Engineer: The target is the archaeal chemotaxis protein CheY: MAKILVVDDSFDDLETIKQVLETKKHEVTVATNGAQALNAAKITNFDLILLDIQMPTLSGYDLIGLLKEKMNGRTKVVFVSIIPRREADLTEVDGFIQKPFSPKAVLEEVGRMLAA

The starting antibody Fv, numbered sequentially along each chain, is: VH: EVQLQESGPSLVKPSQTLSLTCSVTGDSSSKLSFSWIRKFPGNKLEYMGYISSSGVTYYHPSLKSRISITRDTSKNQYYLQLNSVTTEDTATYYCASIVLGVWGAGTTVTVSS VL: DIVLTQSPATLSVTPGDSVSLSCRASQSVDEFVHWYQQKSHESPRLLIKYADKLVSGIPSRFSGSGSGTDFTLSINSVETEDFGMYFCQQFYDTPPTFGGGTKLEIK

Structure prediction before any mutation:
Amino acid sequence: MAKILVVDDSFDDLETIKQVLETKKHEVTVATNGAQALNAAKITNFDLILLDIQMPTLSGYDLIGLLKEKMNGRTKVVFVSIIPRREADLTEVDGFIQKPFSPKAVLEEVGRMLAA
Amino acid sequence: EVQLQESGPSLVKPSQTLSLTCSVTGDSSSKLSFSWIRKFPGNKLEYMGYISSSGVTYYHPSLKSRISITRDTSKNQYYLQLNSVTTEDTATYYCASIVLGVWGAGTTVTVSS
Amino acid sequence: DIVLTQSPATLSVTPGDSVSLSCRASQSVDEFVHWYQQKSHESPRLLIKYADKLVSGIPSRFSGSGSGTDFTLSINSVETEDFGMYFCQQFYDTPPTFGGGTKLEIK
Repeated sequence: MAKILVVDDSFDDLETIKQVLETKKHEVTVATNGAQALNAAKITNFDLILLDIQMPTLSGYDLIGLLKEKMNGRTKVVFVSIIPRREADLTEVDGFIQKPFSPKAVLEEVGRMLAA
Repeated sequence: EVQLQESGPSLVKPSQTLSLTCSVTGDSSSKLSFSWIRKFPGNKLEYMGYISSSGVTYYHPSLKSRISITRDTSKNQYYLQLNSVTTEDTATYYCASIVLGVWGAGTTVTVSS
Repeated sequence: DIVLTQSPATLSVTPGDSVSLSCRASQSVDEFVHWYQQKSHESPRLLIKYADKLVSGIPSRFSGSGSGTDFTLSINSVETEDFGMYFCQQFYDTPPTFGGGTKLEIK
């Protein structure tokens, strides 16, 4: 069981990821924007953050810098994005999930992150 | 409450393009992904594909060469095109939100000369 | 593709009977199975999500169980409005797939 933050402005994607991770008994906190994500990070030390790149107002690239000021060095970050892996800047993150995703793809990457 | 309604022709000739519209009403519908699913005679269901709230599509590999799913978010409408139909494409076509478990009533399309 | 095999194809019962409908997957789909009911001339109605979670508004006589490859939809004391088609769906891996259905009919 891990404490996981999921940040995505898409209801379908957010709800799908939340439900998938809860089948593995993870404690999931959701945020639909950067402000919610930053507030959640003030309250909880997350083991993993799943972060959409393309969001209104504050992109995942912008948000990861702000989140890192709130995180300890053990927190893993995974981008979840429509952007192809080869076009995404992955230098600040530990993993990547390409949209559209299946529950299998989510669980495999999350499992890999938490095992490391 | 999200509601979905399919519309389009009930009869299409072989080799033509089948075009269907899904009209969506209800709160937050622009944040949802919508799927197209068809039911063949004999009750077999086939997942055809979807379009996400951000416009990303997925198509079943067996249909990929002839299917297109698009949208007009200003009209809250989602579209299915299926090219080069045959009599084997005769089915009831549904649009659905799988996350919410909400389906349209379906529209039956017969492909016949 | 992950094949879902539903059995029996038809189940004839008297109202008040309790029944179980089977859905078997060709490989593990963990808990990522939905169950739907479809009556004549109606849209499919989601009954059970994630194998065992009853949808709000669905009567408590419906329940789901299973994980991995074997899933069961149970109806305790069938009512006359329960007759119709029942489908399982996996969405664990792409493409999502459906079972062939079980017809629940009056004996």

Analyst: All structures and outcomes here come from computation, not experiment.

Engineer: If heavy Lys31 to Phe and light Phe32 to Tyr are the only differences from the start, does binding stay the same?

Analyst: No, it is predicted to fall sharply. Heavy Lys31 shares a backbone hydrogen bond with target Phe11, while light Phe32 rests against target Val20, Thr23, Pro103 and Leu107. A hydroxyl may suit that largely nonpolar patch poorly, but the mutant has no reliable pose, and neither mutation can be blamed alone.

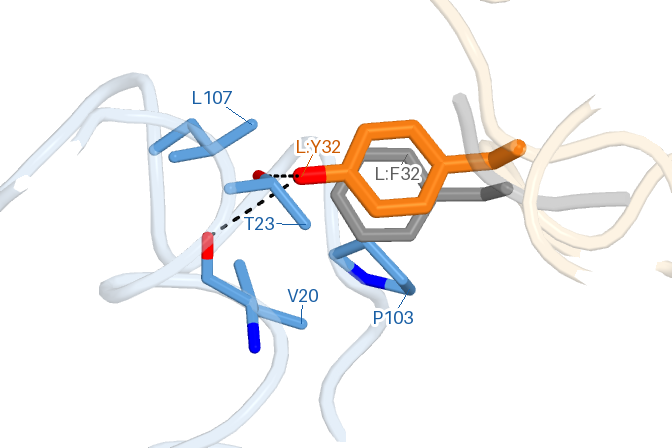
Light Phe32 to Tyr, with the old side chain gray, the new one orange, and target Val20, Thr23, Pro103 and Leu107 blue. Here and below, any dashes link polar atoms that lie close in one sampled model; the text follows the consensus of the predictions, so the two can differ.

Engineer: Is the effect of light Tyr92 to His on affinity positive, negative or null?

Analyst: Strongly negative, by prediction. The tyrosine lies against target Lys104, and their backbones share a hydrogen bond. The smaller, more polar histidine may support that arrangement less well, though its own contacts are uncertain.

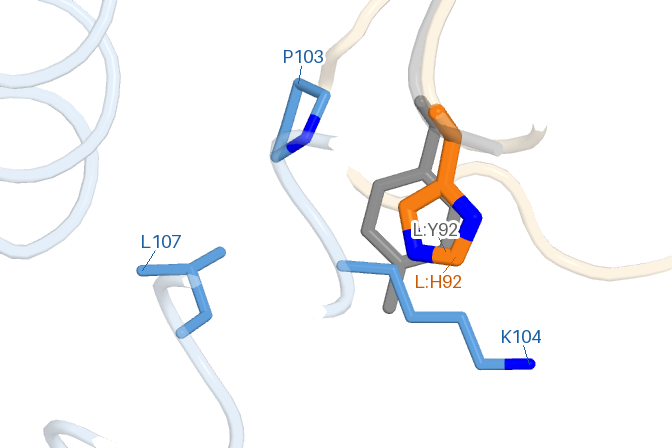
Light Tyr92 to His, with target Pro103, Lys104 and Leu107.

Engineer: With light Asp30 to Gln and light Phe91 to Arg, would the antibody hold on more firmly?

Analyst: No, less firmly, in the model. Glutamine gives up the charge behind a salt bridge to target Lys24, and arginine puts a charge where a ring meets target Pro103. Either could hurt, and no dependable structure distinguishes them.

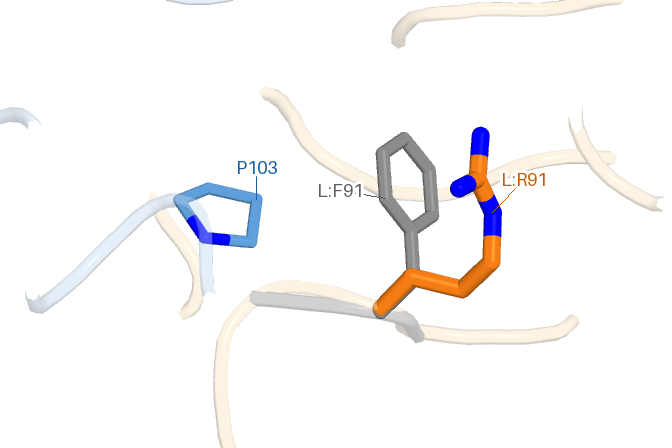
Light Phe91 to Arg beside target Pro103, overlaid on the earlier design's pose.

Engineer: Before I order light Phe32 to Ala, does it hurt binding?

Analyst: Yes, predicted binding suffers badly. The ring spans target Val20, Thr23, Pro103 and Leu107. The mutant's placement is unclear, but a lone methyl probably leaves much of that patch uncovered.

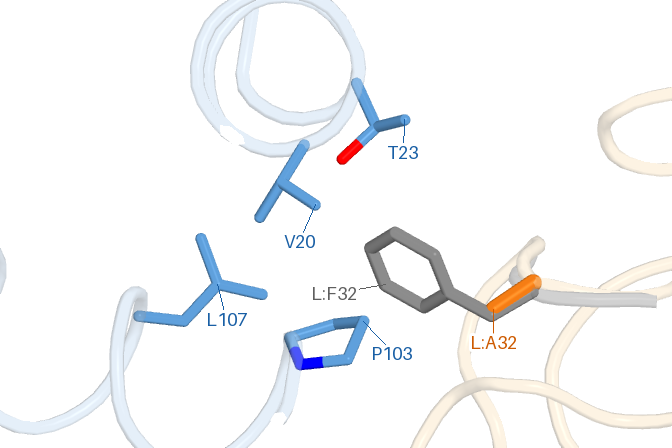
Light Phe32 to Ala, overlaid on the earlier design's pose, with target Val20, Thr23, Pro103 and Leu107.

Engineer: If light Tyr50 to Thr is the only change, is binding unaffected?

Analyst: No, it is expected to decrease. The tyrosine leans on target Gln19 and Thr23. Threonine keeps a hydroxyl but may lack the reach, although no trustworthy pose confirms this. The starting design remains the current lead.

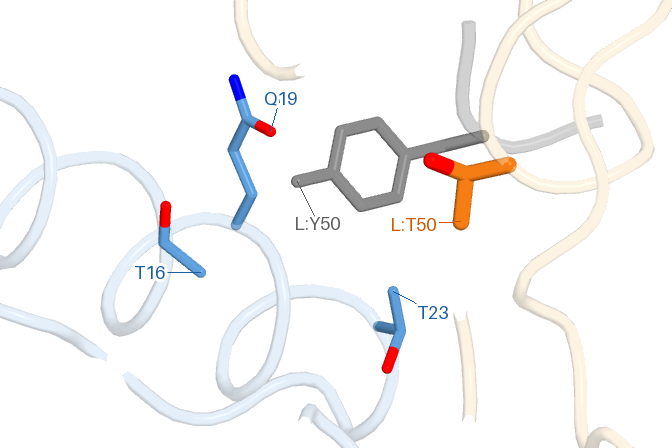
Light Tyr50 to Thr, with target Thr16, Gln19 and Thr23.

Engineer: Is heavy Val99 to Leu positive, negative or null for affinity?

Analyst: Strongly positive, by prediction. Both side chains contact target Phe11, Asp12 and Glu15, but the longer leucine may fill the space better. Elsewhere, heavy Lys31 gains packing against target Phe11, and light Tyr50 gains a hydrogen bond to target Gln19, suggesting a closer fit overall. This mutant becomes the current lead.

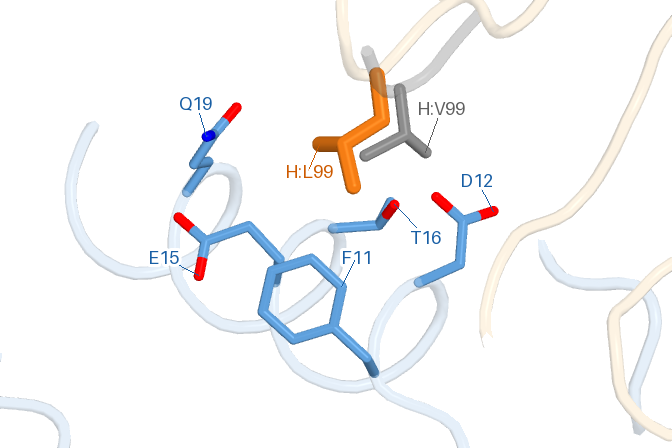
Heavy Val99 to Leu, with target Phe11, Asp12, Glu15, Thr16 and Gln19.

Engineer: Would heavy Ser33 to Pro with heavy Ser54 to Ala give a firmer hold?

Analyst: No, the modelled hold is far weaker. Heavy Ser33 hydrogen bonds to target Asp12 through both backbone and side chain, whereas heavy Ser54 only grazes target Ile82. Proline has neither a backbone NH nor a hydroxyl, making it the likelier cause, but the mutations come together and the new contacts are unresolved.

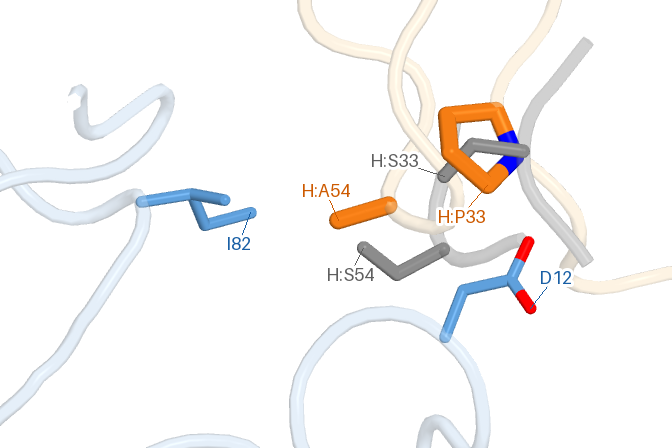
Heavy Ser33 to Pro and heavy Ser54 to Ala, with target Asp12 and Ile82.

Engineer: Before heavy Ser33 to Ala goes on the order sheet, does it hurt binding?

Analyst: No, it is predicted to help. Alanine loses both hydrogen bonds to target Asp12 but stays packed against it, so the contacts don't explain the gain. Perhaps the serine's bonds fail to repay the cost of stripping water from its hydroxyl. The alanine joins heavy Leu99 in the current lead.

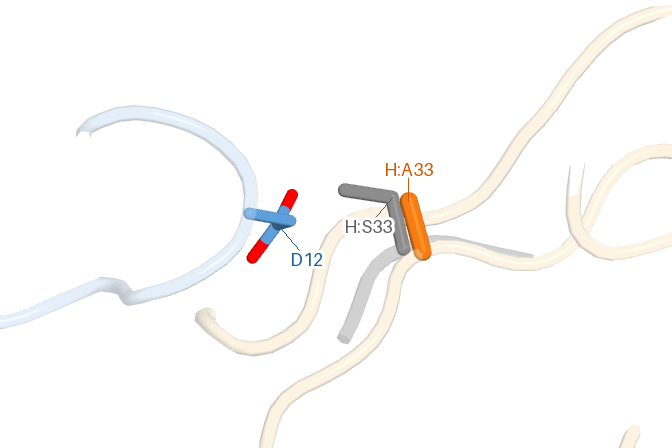
Heavy Ser33 to Ala, with target Asp12.

Engineer: If heavy Ser52 to Ala and light Phe32 to Tyr are the only differences from the current lead, does binding stay the same?

Analyst: No, computed binding drops steeply. The tyrosine keeps target Val20, Pro103 and Leu107 and trades packing for a hydrogen bond at target Thr23, while light Glu31 gains a salt bridge to target Lys24. However, heavy position 52 loses its faint contact with target Asp12, heavy Ser53 loses its hydrogen bonds to that residue, and heavy Val56 leaves target Lys99. The losses seem to outweigh the new polar contacts, though neither mutation is isolated.

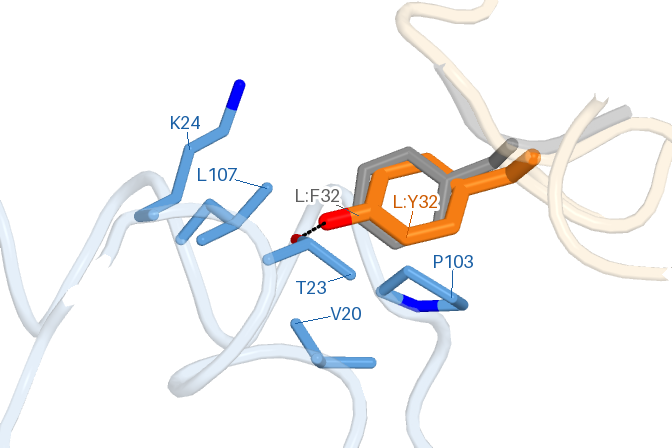
Light Phe32 to Tyr, with target Val20, Thr23, Lys24, Pro103 and Leu107.

Engineer: Is the effect of heavy Lys31 to Arg positive, negative or null?

Analyst: Essentially null, by prediction. Both residues are long and positively charged, and both sit against target Phe11, so they appear interchangeable here. The current lead keeps lysine.

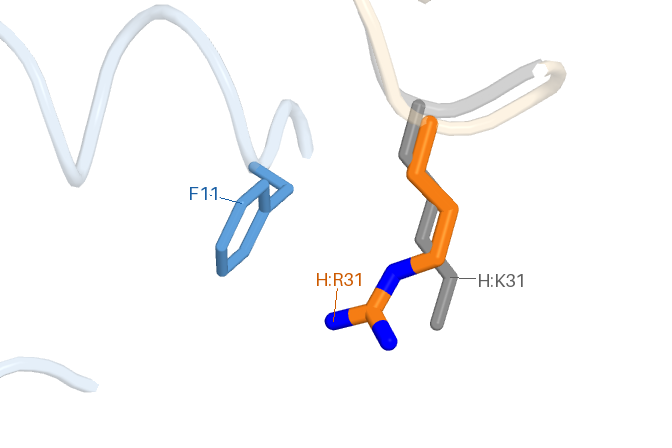
Heavy Lys31 to Arg, with target Phe11.

Engineer: With light Tyr92 to Gln, would the antibody grip more firmly?

Analyst: No, much less firmly, in the model. In the current lead, the tyrosine contacts target Pro103 as well as Lys104. The mutant cannot be placed reliably, but together with the histidine result, this suggests a need for a large aromatic face.

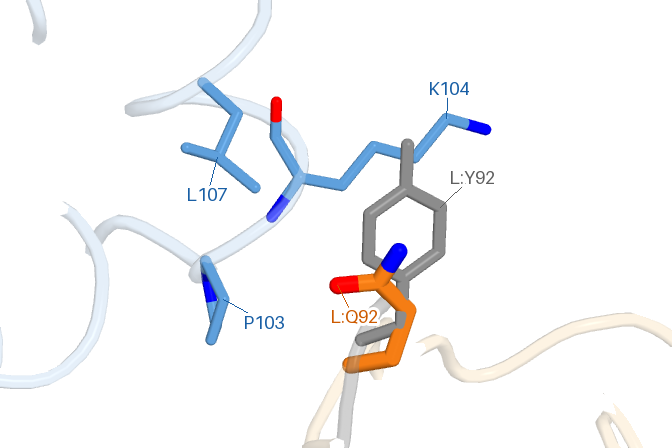
Light Tyr92 to Gln, with target Pro103, Lys104 and Leu107.

Engineer: Before I order light Phe32 to Leu, does it cost any binding?

Analyst: Yes, the predicted loss is large. Leucine keeps target Pro103 but loses target Val20, Thr23 and Leu107, while light Tyr92 shifts from target Pro103 to Leu107. Being hydrophobic is apparently not enough without the ring's breadth.

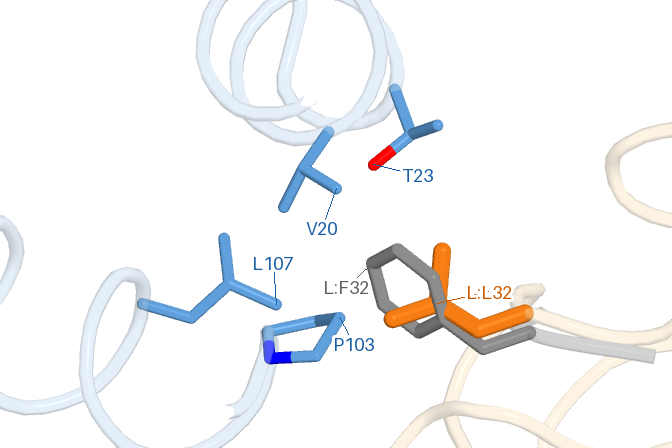
Light Phe32 to Leu, with target Val20, Thr23, Pro103 and Leu107.

Engineer: If heavy Lys31 to Arg and light Thr94 to Trp are the only changes, is binding the same?

Analyst: No, it is expected to increase. Threonine only brushes target Ser102, whereas tryptophan lies against target Phe101 and Ser102 and hydrogen bonds to the Phe101 backbone. The arginine keeps target Phe11 and adds a backbone hydrogen bond with target Asp12, and heavy Tyr50 gains contact with target Pro100. Since the arginine alone is neutral, the tryptophan probably drives the gain, though they may cooperate. Both enter the current lead.

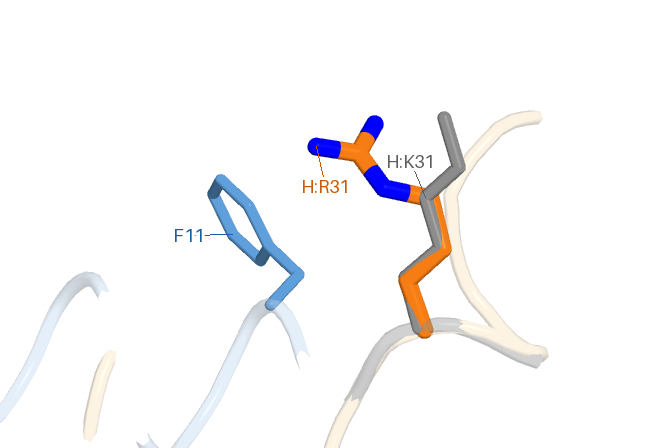
Heavy Lys31 to Arg, shown beside target Phe11.

Engineer: Are heavy Leu32 to Asp and light Phe91 to Pro together positive, negative or null?

Analyst: Strongly negative, by prediction. The old side chains cover target Phe11 and Pro103 respectively, while the new ones scarcely reach target Asp12 and Pro103. Heavy Arg31 also loses its bond to target Asp12, and heavy Tyr50 and light Trp94 lose packing against target Pro100 and Phe101. New hydrogen bonds, from heavy Ser53 to the target Phe11 backbone and light Lys49 to target Gln19, apparently cannot compensate. Lost hydrophobic contact from either mutation could be responsible.

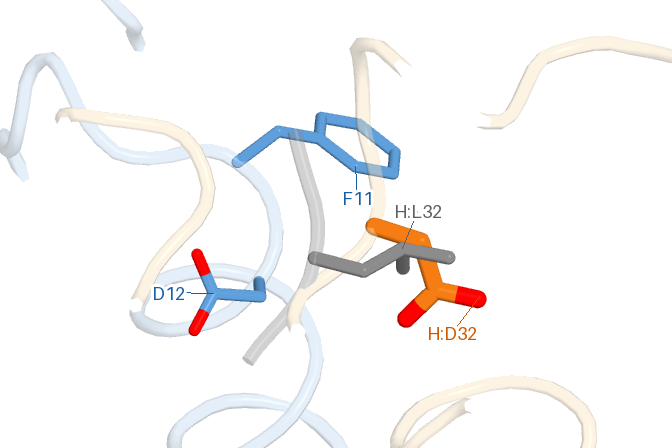
Heavy Leu32 to Asp, with target Phe11 and Asp12.

Engineer: Would heavy Thr57 to Ala with light Phe32 to Trp tighten the hold?

Analyst: No, the computed hold is much looser. Heavy Thr57 only skims target Pro100, so suspicion falls on tryptophan being too bulky for the target patch around Val20 and Leu107. With paired mutations and no credible pose, that remains an inference.

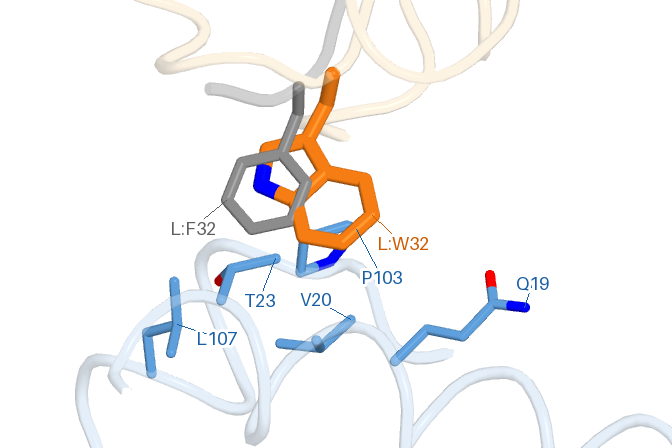
Light Phe32 to Trp, with target Gln19, Val20, Thr23, Pro103 and Leu107.

Engineer: Before I add heavy Ser52 to Thr to the order, does it hurt?

Analyst: Yes, predicted binding suffers greatly. A marginal contact moves from target Asp12 to Asp13, heavy Tyr50 comes off target Pro100, and light Trp94 loses its packing against target Phe101 and Ser102. The added methyl may shift how the loops sit, with effects well beyond the residue itself.

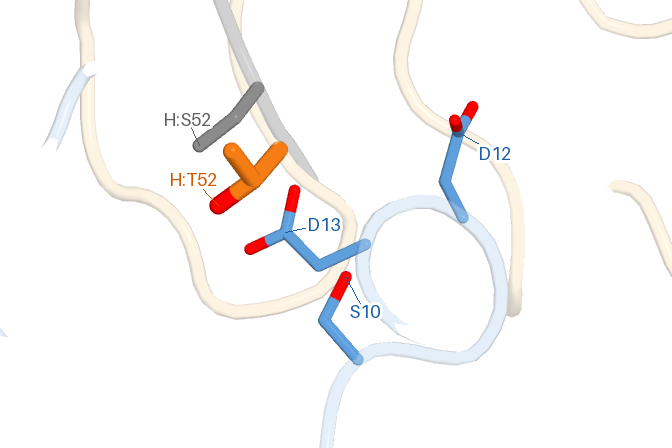
Heavy Ser52 to Thr, with target Ser10, Asp12 and Asp13.

Engineer: Which design is best overall?

Analyst: The one carrying heavy Lys31 to Arg, heavy Ser33 to Ala, heavy Val99 to Leu and light Thr94 to Trp. It is predicted to bind far better than the start, with a confidently modelled interface.

Its sequence is: VH: EVQLQESGPSLVKPSQTLSLTCSVTGDSSSRLAFSWIRKFPGNKLEYMGYISSSGVTYYHPSLKSRISITRDTSKNQYYLQLNSVTTEDTATYYCASILLGVWGAGTTVTVSS VL: DIVLTQSPATLSVTPGDSVSLSCRASQSVDEFVHWYQQKSHESPRLLIKYADKLVSGIPSRFSGSGSGTDFTLSINSVETEDFGMYFCQQFYDWPPTFGGGTKLEIK

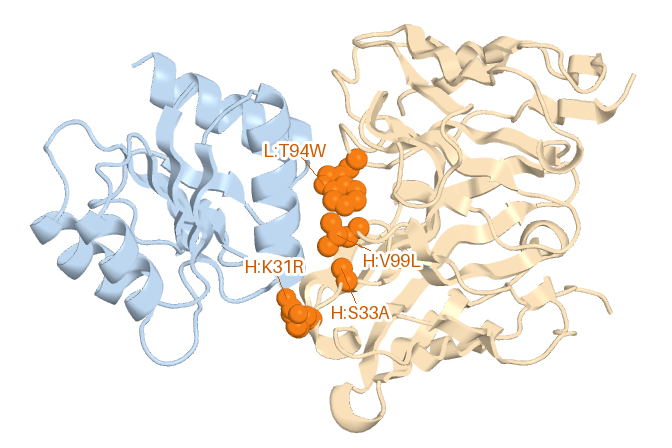
The whole final complex, with the target pale blue, the binder pale orange, and side chains that differ from the start as orange spheres.

Engineer: What does this target want from a binder?

Analyst: The predictions favor aromatic side chains on the light chain: Phe32 across target Val20, Thr23, Pro103 and Leu107, Tyr92 against target Pro103 and Lys104, Tyr50 at target Gln19 and Thr23, and Trp94 along target Phe101 and Ser102. On the heavy chain, they favor leucine at 99 beside target Glu15, a small alanine at 33 against target Asp12, and lysine or arginine at 31 over target Phe11.

The best design also keeps hydrophobic heavy Leu32 and light Phe91, heavy Ser53 bonded to target Ser10 and Asp12, and heavy Tyr50, Val56 and Tyr58 around target Pro100. Light Asp30 and Asp93 form salt bridges to target Lys24 and Lys104. None of these is varied alone, so their individual worth is less certain.

The predictions argue against shrinking the rings at light 32, 50 and 92, or branching heavy Ser52. More tentatively, because the evidence comes from paired mutations, they disfavor enlarging light Phe32, placing proline at heavy 33 or light 91, and replacing hydrophobic contacts with charges.